An isoleucine in a loop near the C-terminus of the target, a bacterial copper chaperone, offers the starting antibody Fv both a hydrophobic side chain to lean against and a stretch of backbone to hydrogen-bond with. All structures and outcomes described here come from computer prediction, and none is measured in an assay.

Target sequence: MKVKIKVPDMHCDHCKMTLEQSVGSLEGVSSVTVDLDARVVEADGEFELDDVVSAITNSGYSAREILDIQ

Starting Fv, heavy and light chains: VH: EVQLVESGGGLVQPGGSLRLSCVASGLTSRLLPMSWVRQAPGKGLEWVSAIVGPGGTTYYSDSVKGRFTISRDSSMNTLYLQMDSLRVEDTAVYFCARSNTIVVGGEFPGPGELDYWGQGTLVTVSS VL: QSVVTQPPSVSAAPGQKVTISCSGGSFATDDSDFSWYQQLPGTAPKLLIYDNIQRFSGIPDRFSGSKSGTSATLDITGLQTGDEADYYCGTDDGSRKRAVFGGGTKLTVL

Structure prediction before any mutation:
Amino acid sequence: MKVKIKVPDMHCDHCKMTLEQSVGSLEGVSSVTVDLDARVVEADGEFELDDVVSAITNSGYSAREILDIQ
Amino acid sequence: EVQLVESGGGLVQPGGSLRLSCVASGLTSRLLPMSWVRQAPGKGLEWVSAIVGPGGTTYYSDSVKGRFTISRDSSMNTLYLQMDSLRVEDTAVYFCARSNTIVVGGEFPGPGELDYWGQGTLVTVSS
Amino acid sequence: QSVVTQPPSVSAAPGQKVTISCSGGSFATDDSDFSWYQQLPGTAPKLLIYDNIQRFSGIPDRFSGSKSGTSATLDITGLQTGDEADYYCGTDDGSRKRAVFGGGTKLTVL
Repeated sequence: MKVKIKVPDMHCDHCKMTLEQSVGSLEGVSSVTVDLDARVVEADGEFELDDVVSAITNSGYSAREILDIQ
Repeated sequence: EVQLVESGGGLVQPGGSLRLSCVASGLTSRLLPMSWVRQAPGKGLEWVSAIVGPGGTTYYSDSVKGRFTISRDSSMNTLYLQMDSLRVEDTAVYFCARSNTIVVGGEFPGPGELDYWGQGTLVTVSS
Repeated sequence: QSVVTQPPSVSAAPGQKVTISCSGGSFATDDSDFSWYQQLPGTAPKLLIYDNIQRFSGIPDRFSGSKSGTSATLDITGLQTGDEADYYCGTDDGSRKRAVFGGGTKLTVL
């Protein structure tokens, strides 16, 4: 599964690094890509959507919408 | 790929009841709202109902409130619409649709992000 | 009759531009968001624009949305015969409790 999630309150390189680490540490996530300009977190692997959303929200950021699912 | 398939439509007399089902394949989650939207023959779209968030908060249009009940099963792959006290004006093709908006609480996100739709099931209410 | 109004029909030749309006009337507020859907004959609706201006994945940039107050506009440039369809706007009541679709606009490409 590959999912793109809009995270509109992600503004800086520290935000990007935090989200890469938090989402990337989840069981089943093979890779994570954060596009700071687009405000998008992309996760690839075998995971539950709820776990990725929780990792984002527990880091202090908002998961707003799904932009793409594969 | 996300796919939605409605079923349960048919011919029913006024005052009768019918239960619609919508089976989802692909990604299912309580975080993504689900809606019913109907379209009477030759007419426009009418939003009917939504179920939102992990707690399953429900919303209804004024035209169906008190007569229709939206629900989903525990696996979250099937959405239902229980339709009671049916009227001739309820005759329509009924679509289920999914929102791309992530909702953690129960806040209604509006009609604006229905990214996947089924092909619809016809309900005819006629005496 | 929807309380959210759209012109019943619009038409233009291939390659031209059309504008479809959506008036929220008393239903929408300044906080309401607008979306646009295309419905080809005999098919389910397809999301074009959400959050007033955002194109959904795979929608070409000749489709664009805008919002002014409680009204919204869909612009379609470079019209193609395949664009002939019904177009619906959708909005909420600002309190996030109800949703309404506009009455729909039939686009004819002549």

Numbering runs sequentially along each chain. Residues labelled heavy or light belong to the antibody, and all others to the target. The isoleucine is target Ile66, and its loop, which begins at Ala63, is held by CDR-H3 through heavy Asn100 and Ile102. In CDR-H1, heavy Ser29, Leu31 and Leu32 cover the target helix bearing Leu49, Asp50 and Val53, while heavy Leu27 reaches the strand residues Met1 and Ile69. Light Tyr50 and Asp51 meet target Glu65 and Arg64, respectively. Each mutant is built on the running best, initially this design, and compared with it.

The first mutant combines heavy Asn100 to Ser with heavy Val104 to Ile, and predicted binding is weaker. Serine keeps the backbone-to-backbone hydrogen bond with target Ile66 but loses the additional hydrogen bond and the packing that asparagine provides there. Heavy Ile104 rests against target Val53, which valine only grazes, yet the pose shifts and heavy Leu32 leaves target Leu49. The looser hold on Ile66 is a plausible cause, though the two swaps cannot be separated.

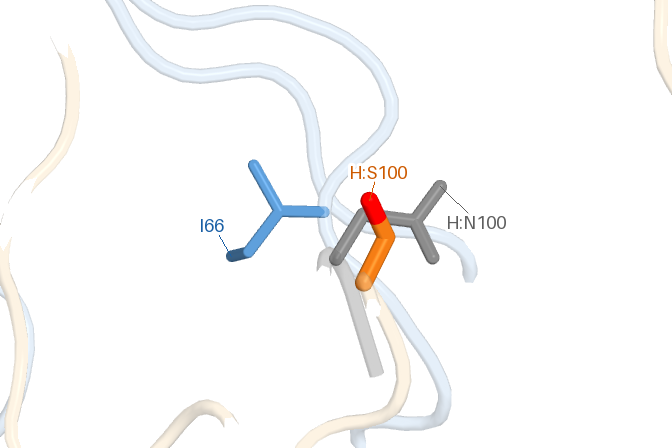
Heavy Asn100 to Ser beside target Ile66, with the old side chain in gray, the new one in orange and the target in blue. Dashes in these pictures mark polar contacts in a single prediction; some don't hold up in repeat predictions, and the text doesn't count them.

Heavy Ile102 to Leu gives a predicted loss. Both isomers lie against target Val53 and the loop from Ala63 to Ile66, and both form the backbone hydrogen bond with Arg64. The contacts therefore do not explain the result. Isoleucine branches closer to the backbone, which may fit this surface better or favor the extended conformation needed for backbone pairing.

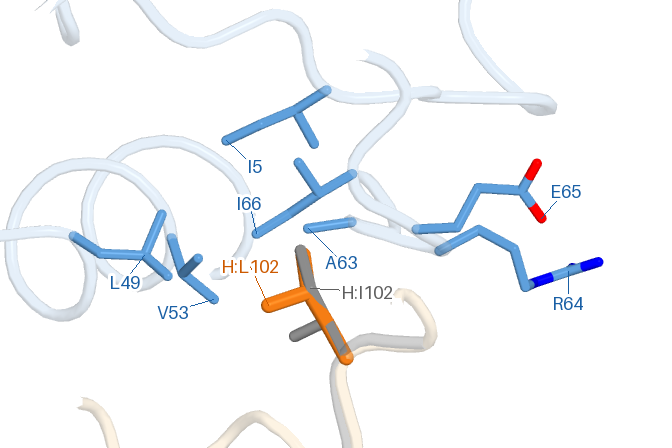
Heavy Ile102 to Leu among target Val53, Ala63, Arg64, Glu65 and Ile66.

For heavy Leu31 to Pro together with heavy Thr101 to Tyr, the predicted effect is negative. The mutant cannot be placed reliably on the target, so its contacts are unknown. Heavy Leu31 originally covers target Asp50 and Val53, and heavy Thr101 just brushes Arg64 and Glu65. Proline could distort CDR-H1, or tyrosine could crowd the target loop.

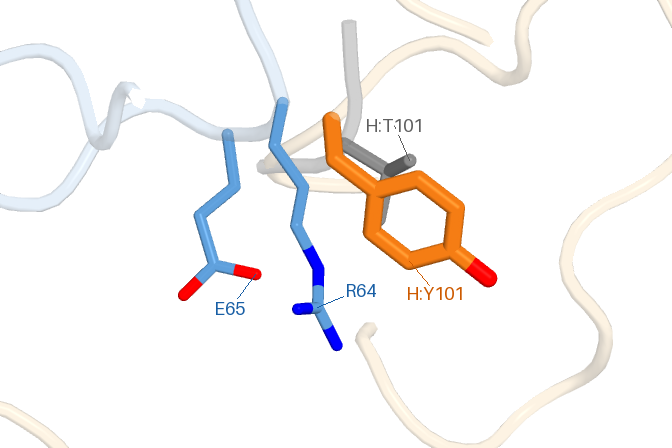
Heavy Thr101 to Tyr near target Arg64 and Glu65, with the mutant overlaid on the earlier pose.

Pairing heavy Ser29 to Leu with heavy Asn100 to Asp produces a large predicted loss. Again no dependable binding geometry emerges. Leucine cannot replace the serine hydroxyl in a hydrogen bond to target Asp50, and aspartate lacks the side-chain donor that asparagine can offer the backbone of target Ile66. Either change, or both, could be responsible.

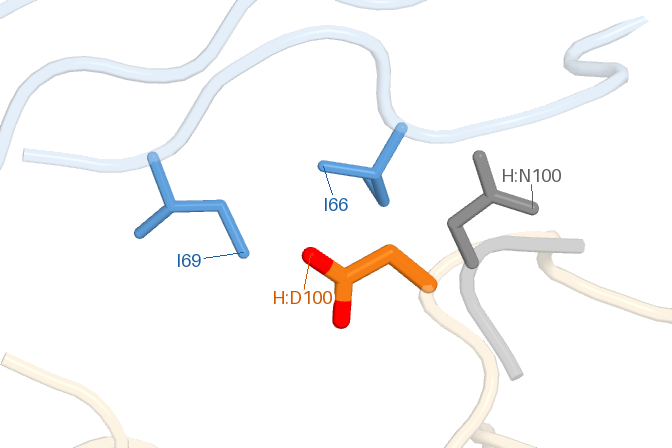
Heavy Asn100 to Asp near target Ile66 and Ile69, superimposed on the earlier pose.

Light Asp51 to Tyr, in CDR-L2, yields a predicted gain and becomes the running best. The aspartate's salt bridge to target Arg64 gives way to tyrosine packing against both Arg64 and Glu65, and heavy Asn100 also comes into contact with Glu65. Long charged side chains have aliphatic stems on which a ring can lie. That broader contact, perhaps helped by removing a negative charge near Glu65, seems to outweigh the ion pair.

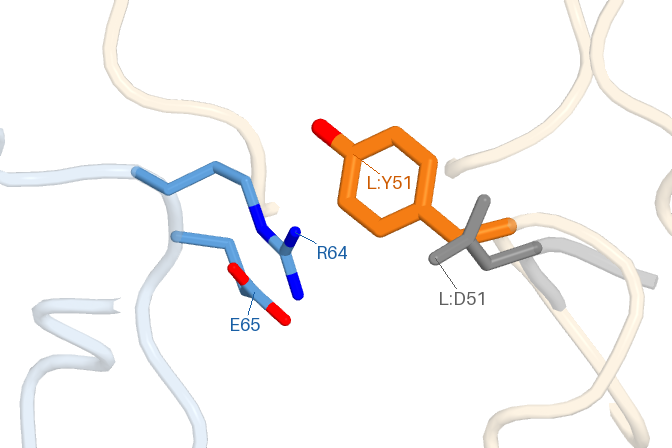
Light Asp51 to Tyr alongside target Arg64 and Glu65.

With heavy Glu113 to Arg, in CDR-H3, predicted binding is weaker. Neither side chain engages the target consistently, and the only contact change is that heavy Asn100 parts from target Glu65. The effect is presumably indirect, perhaps through the conformation of the loop.

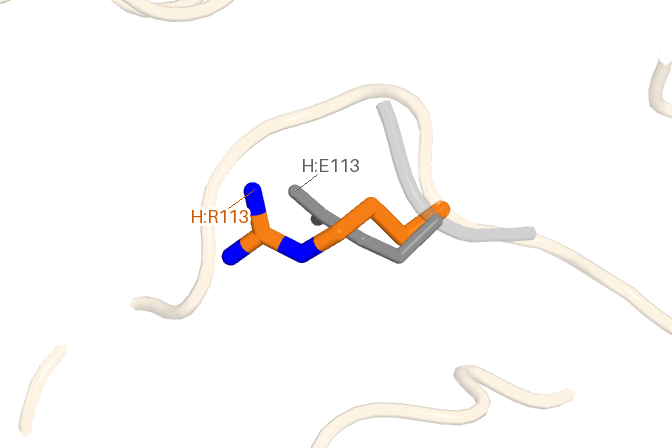
Heavy Glu113 to Arg, with no target residue near enough to draw.

When heavy Glu113 to Arg is accompanied by heavy Asp115 to Asn, the result is a predicted gain, and both swaps enter the running best. Neither position makes a lasting target contact, and heavy Asn100 again parts from target Glu65, so that separation alone cannot account for the preceding loss. Comparing the two mutants shows that heavy Asn115 helps when heavy Arg113 is present. Removing an acid may suit a site that carries Asp50, Glu65 and Asp68, or it may alter the base of CDR-H3; the contacts do not say which.

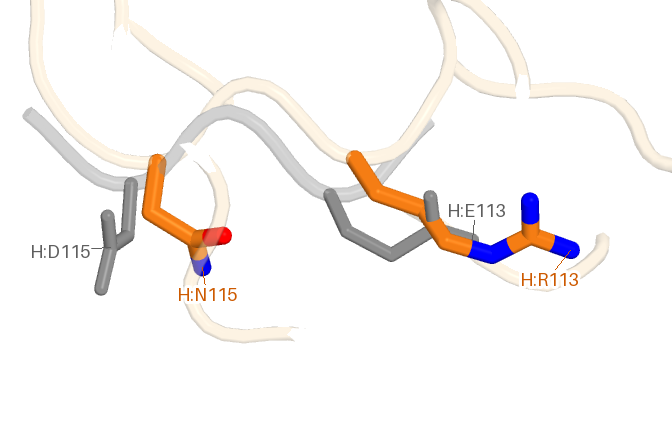
Heavy Asp115 to Asn and heavy Glu113 to Arg, with no target residue in drawing range.

Heavy Ser29 to Asp plus heavy Asn100 to Ile has a strongly negative predicted effect. The model finds no convincing arrangement for this complex. In the running best, heavy Ser29 hydrogen-bonds to target Asp50, while heavy Asn100 pairs with the backbone of Ile66, touches its side of the loop and hydrogen-bonds to Asp68. Aspartate would set one carboxylate beside another, and isoleucine has no polar side-chain group, so both swaps are suspect.

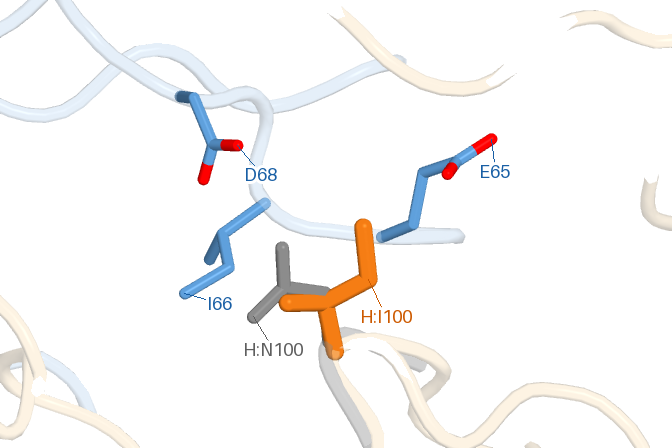
Heavy Asn100 to Ile near target Glu65, Ile66 and Asp68, overlaid on the earlier pose.

The next mutant carries heavy Phe108 to Arg and light Phe56 to Pro. Predicted binding is stronger, and both swaps are carried forward. Heavy position 108 stays clear of the target with either residue, while light Pro56 gives up the phenylalanine's contact with target Asp68. No new contact explains the gain. Added positive charge near an acidic site, or removal of a hydrophobic ring from beside a carboxylate, might contribute, but neither swap is tested alone.

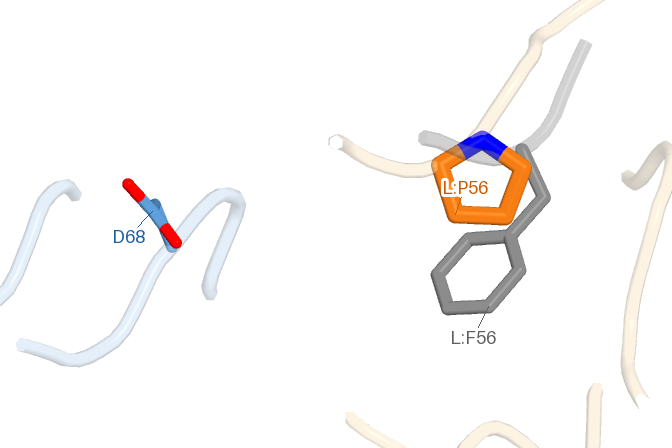
Light Phe56 to Pro near target Asp68.

Heavy Ser29 to Arg, on its own, brings a large predicted loss. Serine nestles against target Leu49 and hydrogen-bonds to Asp50, whereas the arginine mutant has no trustworthy pose. Although its charge complements Asp50, arginine is probably too long for the space. A need for a small, neutral hydrogen-bonding residue would also fit the earlier losses involving leucine and aspartate here.

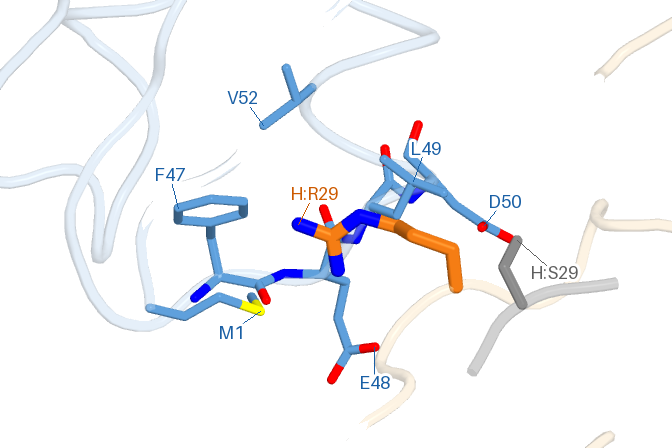
Heavy Ser29 to Arg near target Met1, Glu48, Leu49 and Asp50, superimposed on the earlier pose.

After heavy Arg30 to Gly and heavy Leu31 to Phe, predicted binding is much weaker. In the running best, heavy Arg30 forms a salt bridge with target Asp50, a residue that glycine scarcely reaches. Phenylalanine still covers target Asp50 and Val53, but heavy Ser29 loses contact with Leu49. A bulkier side chain next to a more flexible backbone may unseat CDR-H1, and the share due to the missing salt bridge is uncertain.

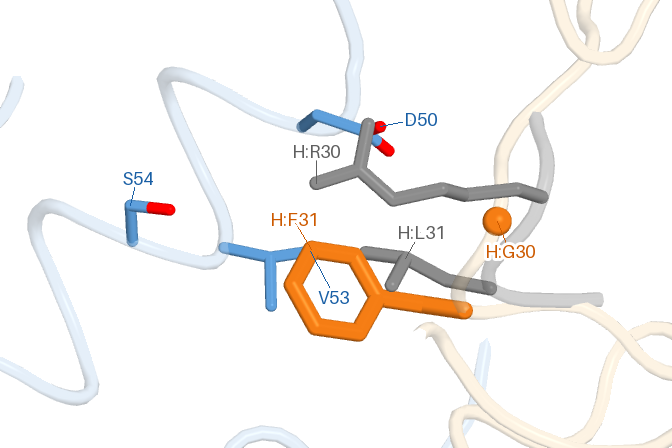
Heavy Leu31 to Phe and heavy Arg30 to Gly facing target Asp50, Val53 and Ser54.

A large predicted loss follows heavy Leu31 to Ile. The new residue retains the contacts with target Asp50 and Val53, and heavy Arg30 adds a backbone hydrogen bond to Asp50. However, heavy Leu27 lets go of target Met1, heavy Ser29 of Leu49 and heavy Leu32 of Ile66. The leucine's shape appears to position the surrounding loop, a reading consistent with the proline and phenylalanine mutants.

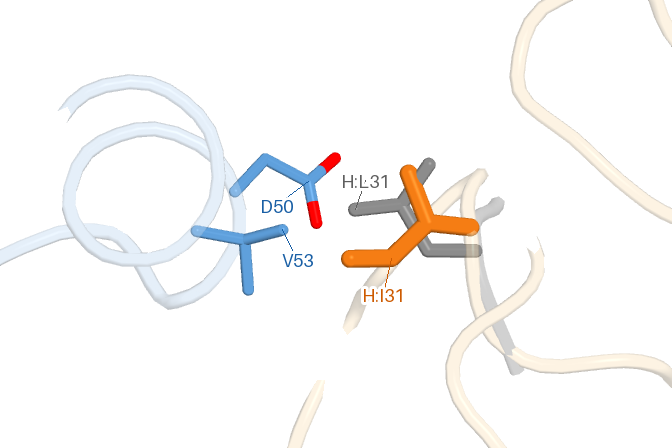
Heavy Leu31 to Ile against target Asp50 and Val53.

The predicted effect of heavy Ile102 to Phe is sharply negative. The ring preserves the isoleucine's contacts, including the backbone bond to target Arg64, and extends to Ile5 and Leu49. Heavy Arg30 gains a backbone hydrogen bond to target Asp50, but heavy Leu32 is no longer against Leu49. The ring may intrude on space that CDR-H1 needs. Together with the leucine mutant, this suggests that fit matters more here than reaching additional residues.

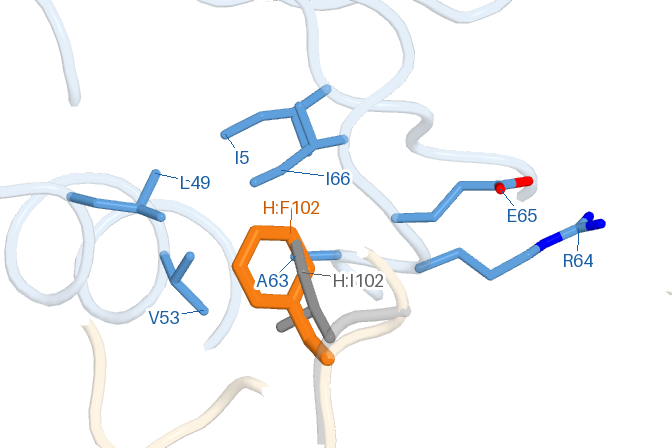
Heavy Ile102 to Phe among target Ile5, Leu49, Val53 and the loop from Ala63 to Ile66.

Combining heavy Leu31 to Ile with heavy Ile102 to Leu leaves predicted binding far weaker. Heavy Ile31 still meets target Asp50 and Val53, and heavy Leu102 keeps its backbone bond to Arg64 but drops Glu65. Heavy Ser29 loses target Leu49, while the backbone hydrogen bond from heavy Arg30 to Asp50 reappears. Both swapped residues touch target Val53, yet exchanging their shapes does not compensate for the loss each causes separately.

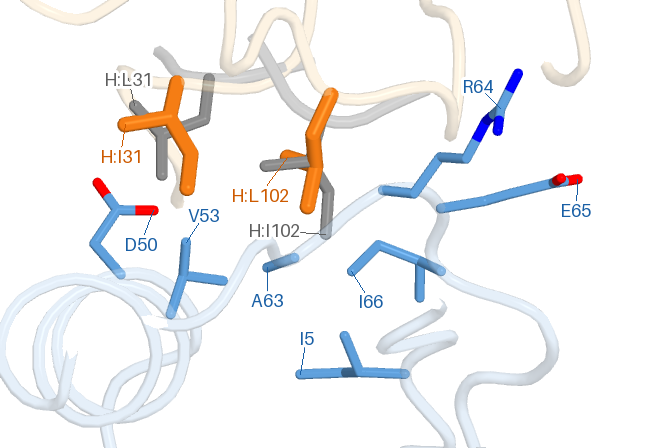
Heavy Ile102 to Leu and heavy Leu31 to Ile around target Asp50, Val53, Arg64 and Ile66.

Heavy Arg30 to Lys with heavy Asn115 to His leaves predicted binding essentially unchanged, and the running best stands. Lysine makes only glancing contact with target Asp50 in place of the salt bridge, and heavy position 115 remains away from the target. Unless the two swaps offset each other, the salt bridge is dispensable, at least while the positive charge is kept.

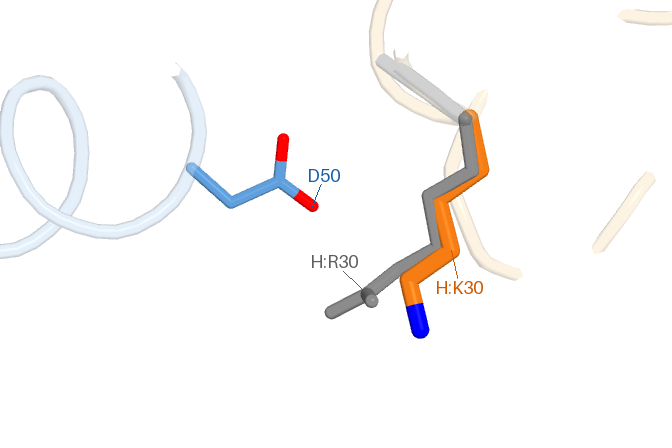
Heavy Arg30 to Lys beside target Asp50.

Light Tyr50 to Trp and light Ser57 to Asp together give a predicted loss. At this framework position, tryptophan still lies against target Glu65 but lacks the tyrosine's hydrogen bond, although light Gln54 now forms one to the same residue. Light Ser57 only skims target Leu67 and Asp68, and its replacement puts a negative charge close to Asp68. The missing hydroxyl and the repulsion are both plausible causes.

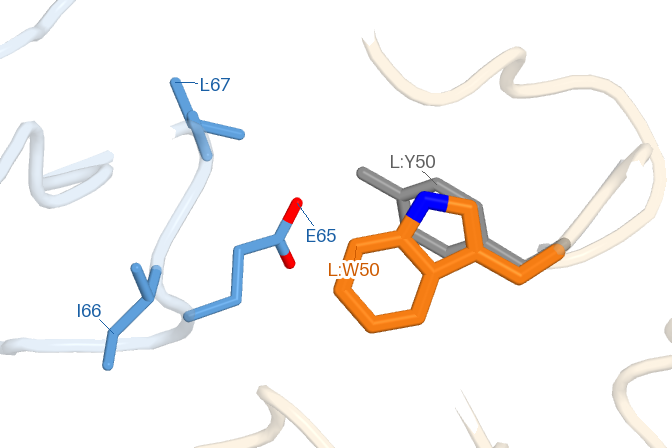
Light Tyr50 to Trp near target Glu65, Ile66 and Leu67.

The best design overall carries heavy Phe108 to Arg, Glu113 to Arg and Asp115 to Asn, with light Asp51 to Tyr and Phe56 to Pro. Its predicted binding is much stronger than that of the starting Fv, and its interface is modelled with confidence.

Final Fv, heavy and light chains: VH: EVQLVESGGGLVQPGGSLRLSCVASGLTSRLLPMSWVRQAPGKGLEWVSAIVGPGGTTYYSDSVKGRFTISRDSSMNTLYLQMDSLRVEDTAVYFCARSNTIVVGGERPGPGRLNYWGQGTLVTVSS VL: QSVVTQPPSVSAAPGQKVTISCSGGSFATDDSDFSWYQQLPGTAPKLLIYYNIQRPSGIPDRFSGSKSGTSATLDITGLQTGDEADYYCGTDDGSRKRAVFGGGTKLTVL

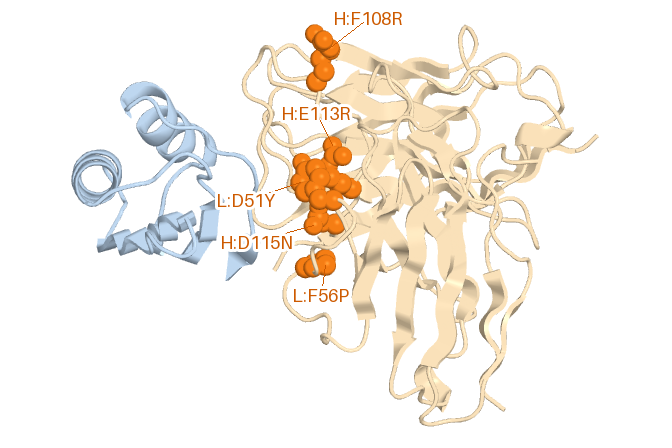
The whole final complex, with the target in pale blue, the antibody in pale orange and side chains that differ from the start as orange spheres.

For this target, the predictions favor preserving a closely fitted core. Heavy Ile102 and Asn100 pair with the backbone of target Arg64 and Ile66. Position 102 favors isoleucine over leucine or phenylalanine, and position 100 appears to suit a neutral amide, though it is only varied alongside other swaps. Against the target helix, the preference is for a small hydroxyl residue at heavy 29 and leucine at heavy 31, with heavy Leu27 and Leu32 covering the hydrophobic surface of Met1, Leu49, Ile66 and Ile69. Heavy 30 seems to accept either arginine or lysine near target Asp50, and light Tyr50 supplies both a ring and a hydrogen bond to Glu65.

The predicted gains arise around this core. Tyrosine is favored over aspartate at light 51, although its packing is not among the final model's main contacts, and the retained swaps collectively make the antibody more positive, which may suit the acidic site. Charge alone is no guide, since heavy Arg113 without Asn115 and heavy Arg29 both weaken predicted binding. The predictions argue against extra bulk or altered branching at heavy 29, 31 and 102 and, more tentatively, against acidic side chains beside target Asp50 or Asp68.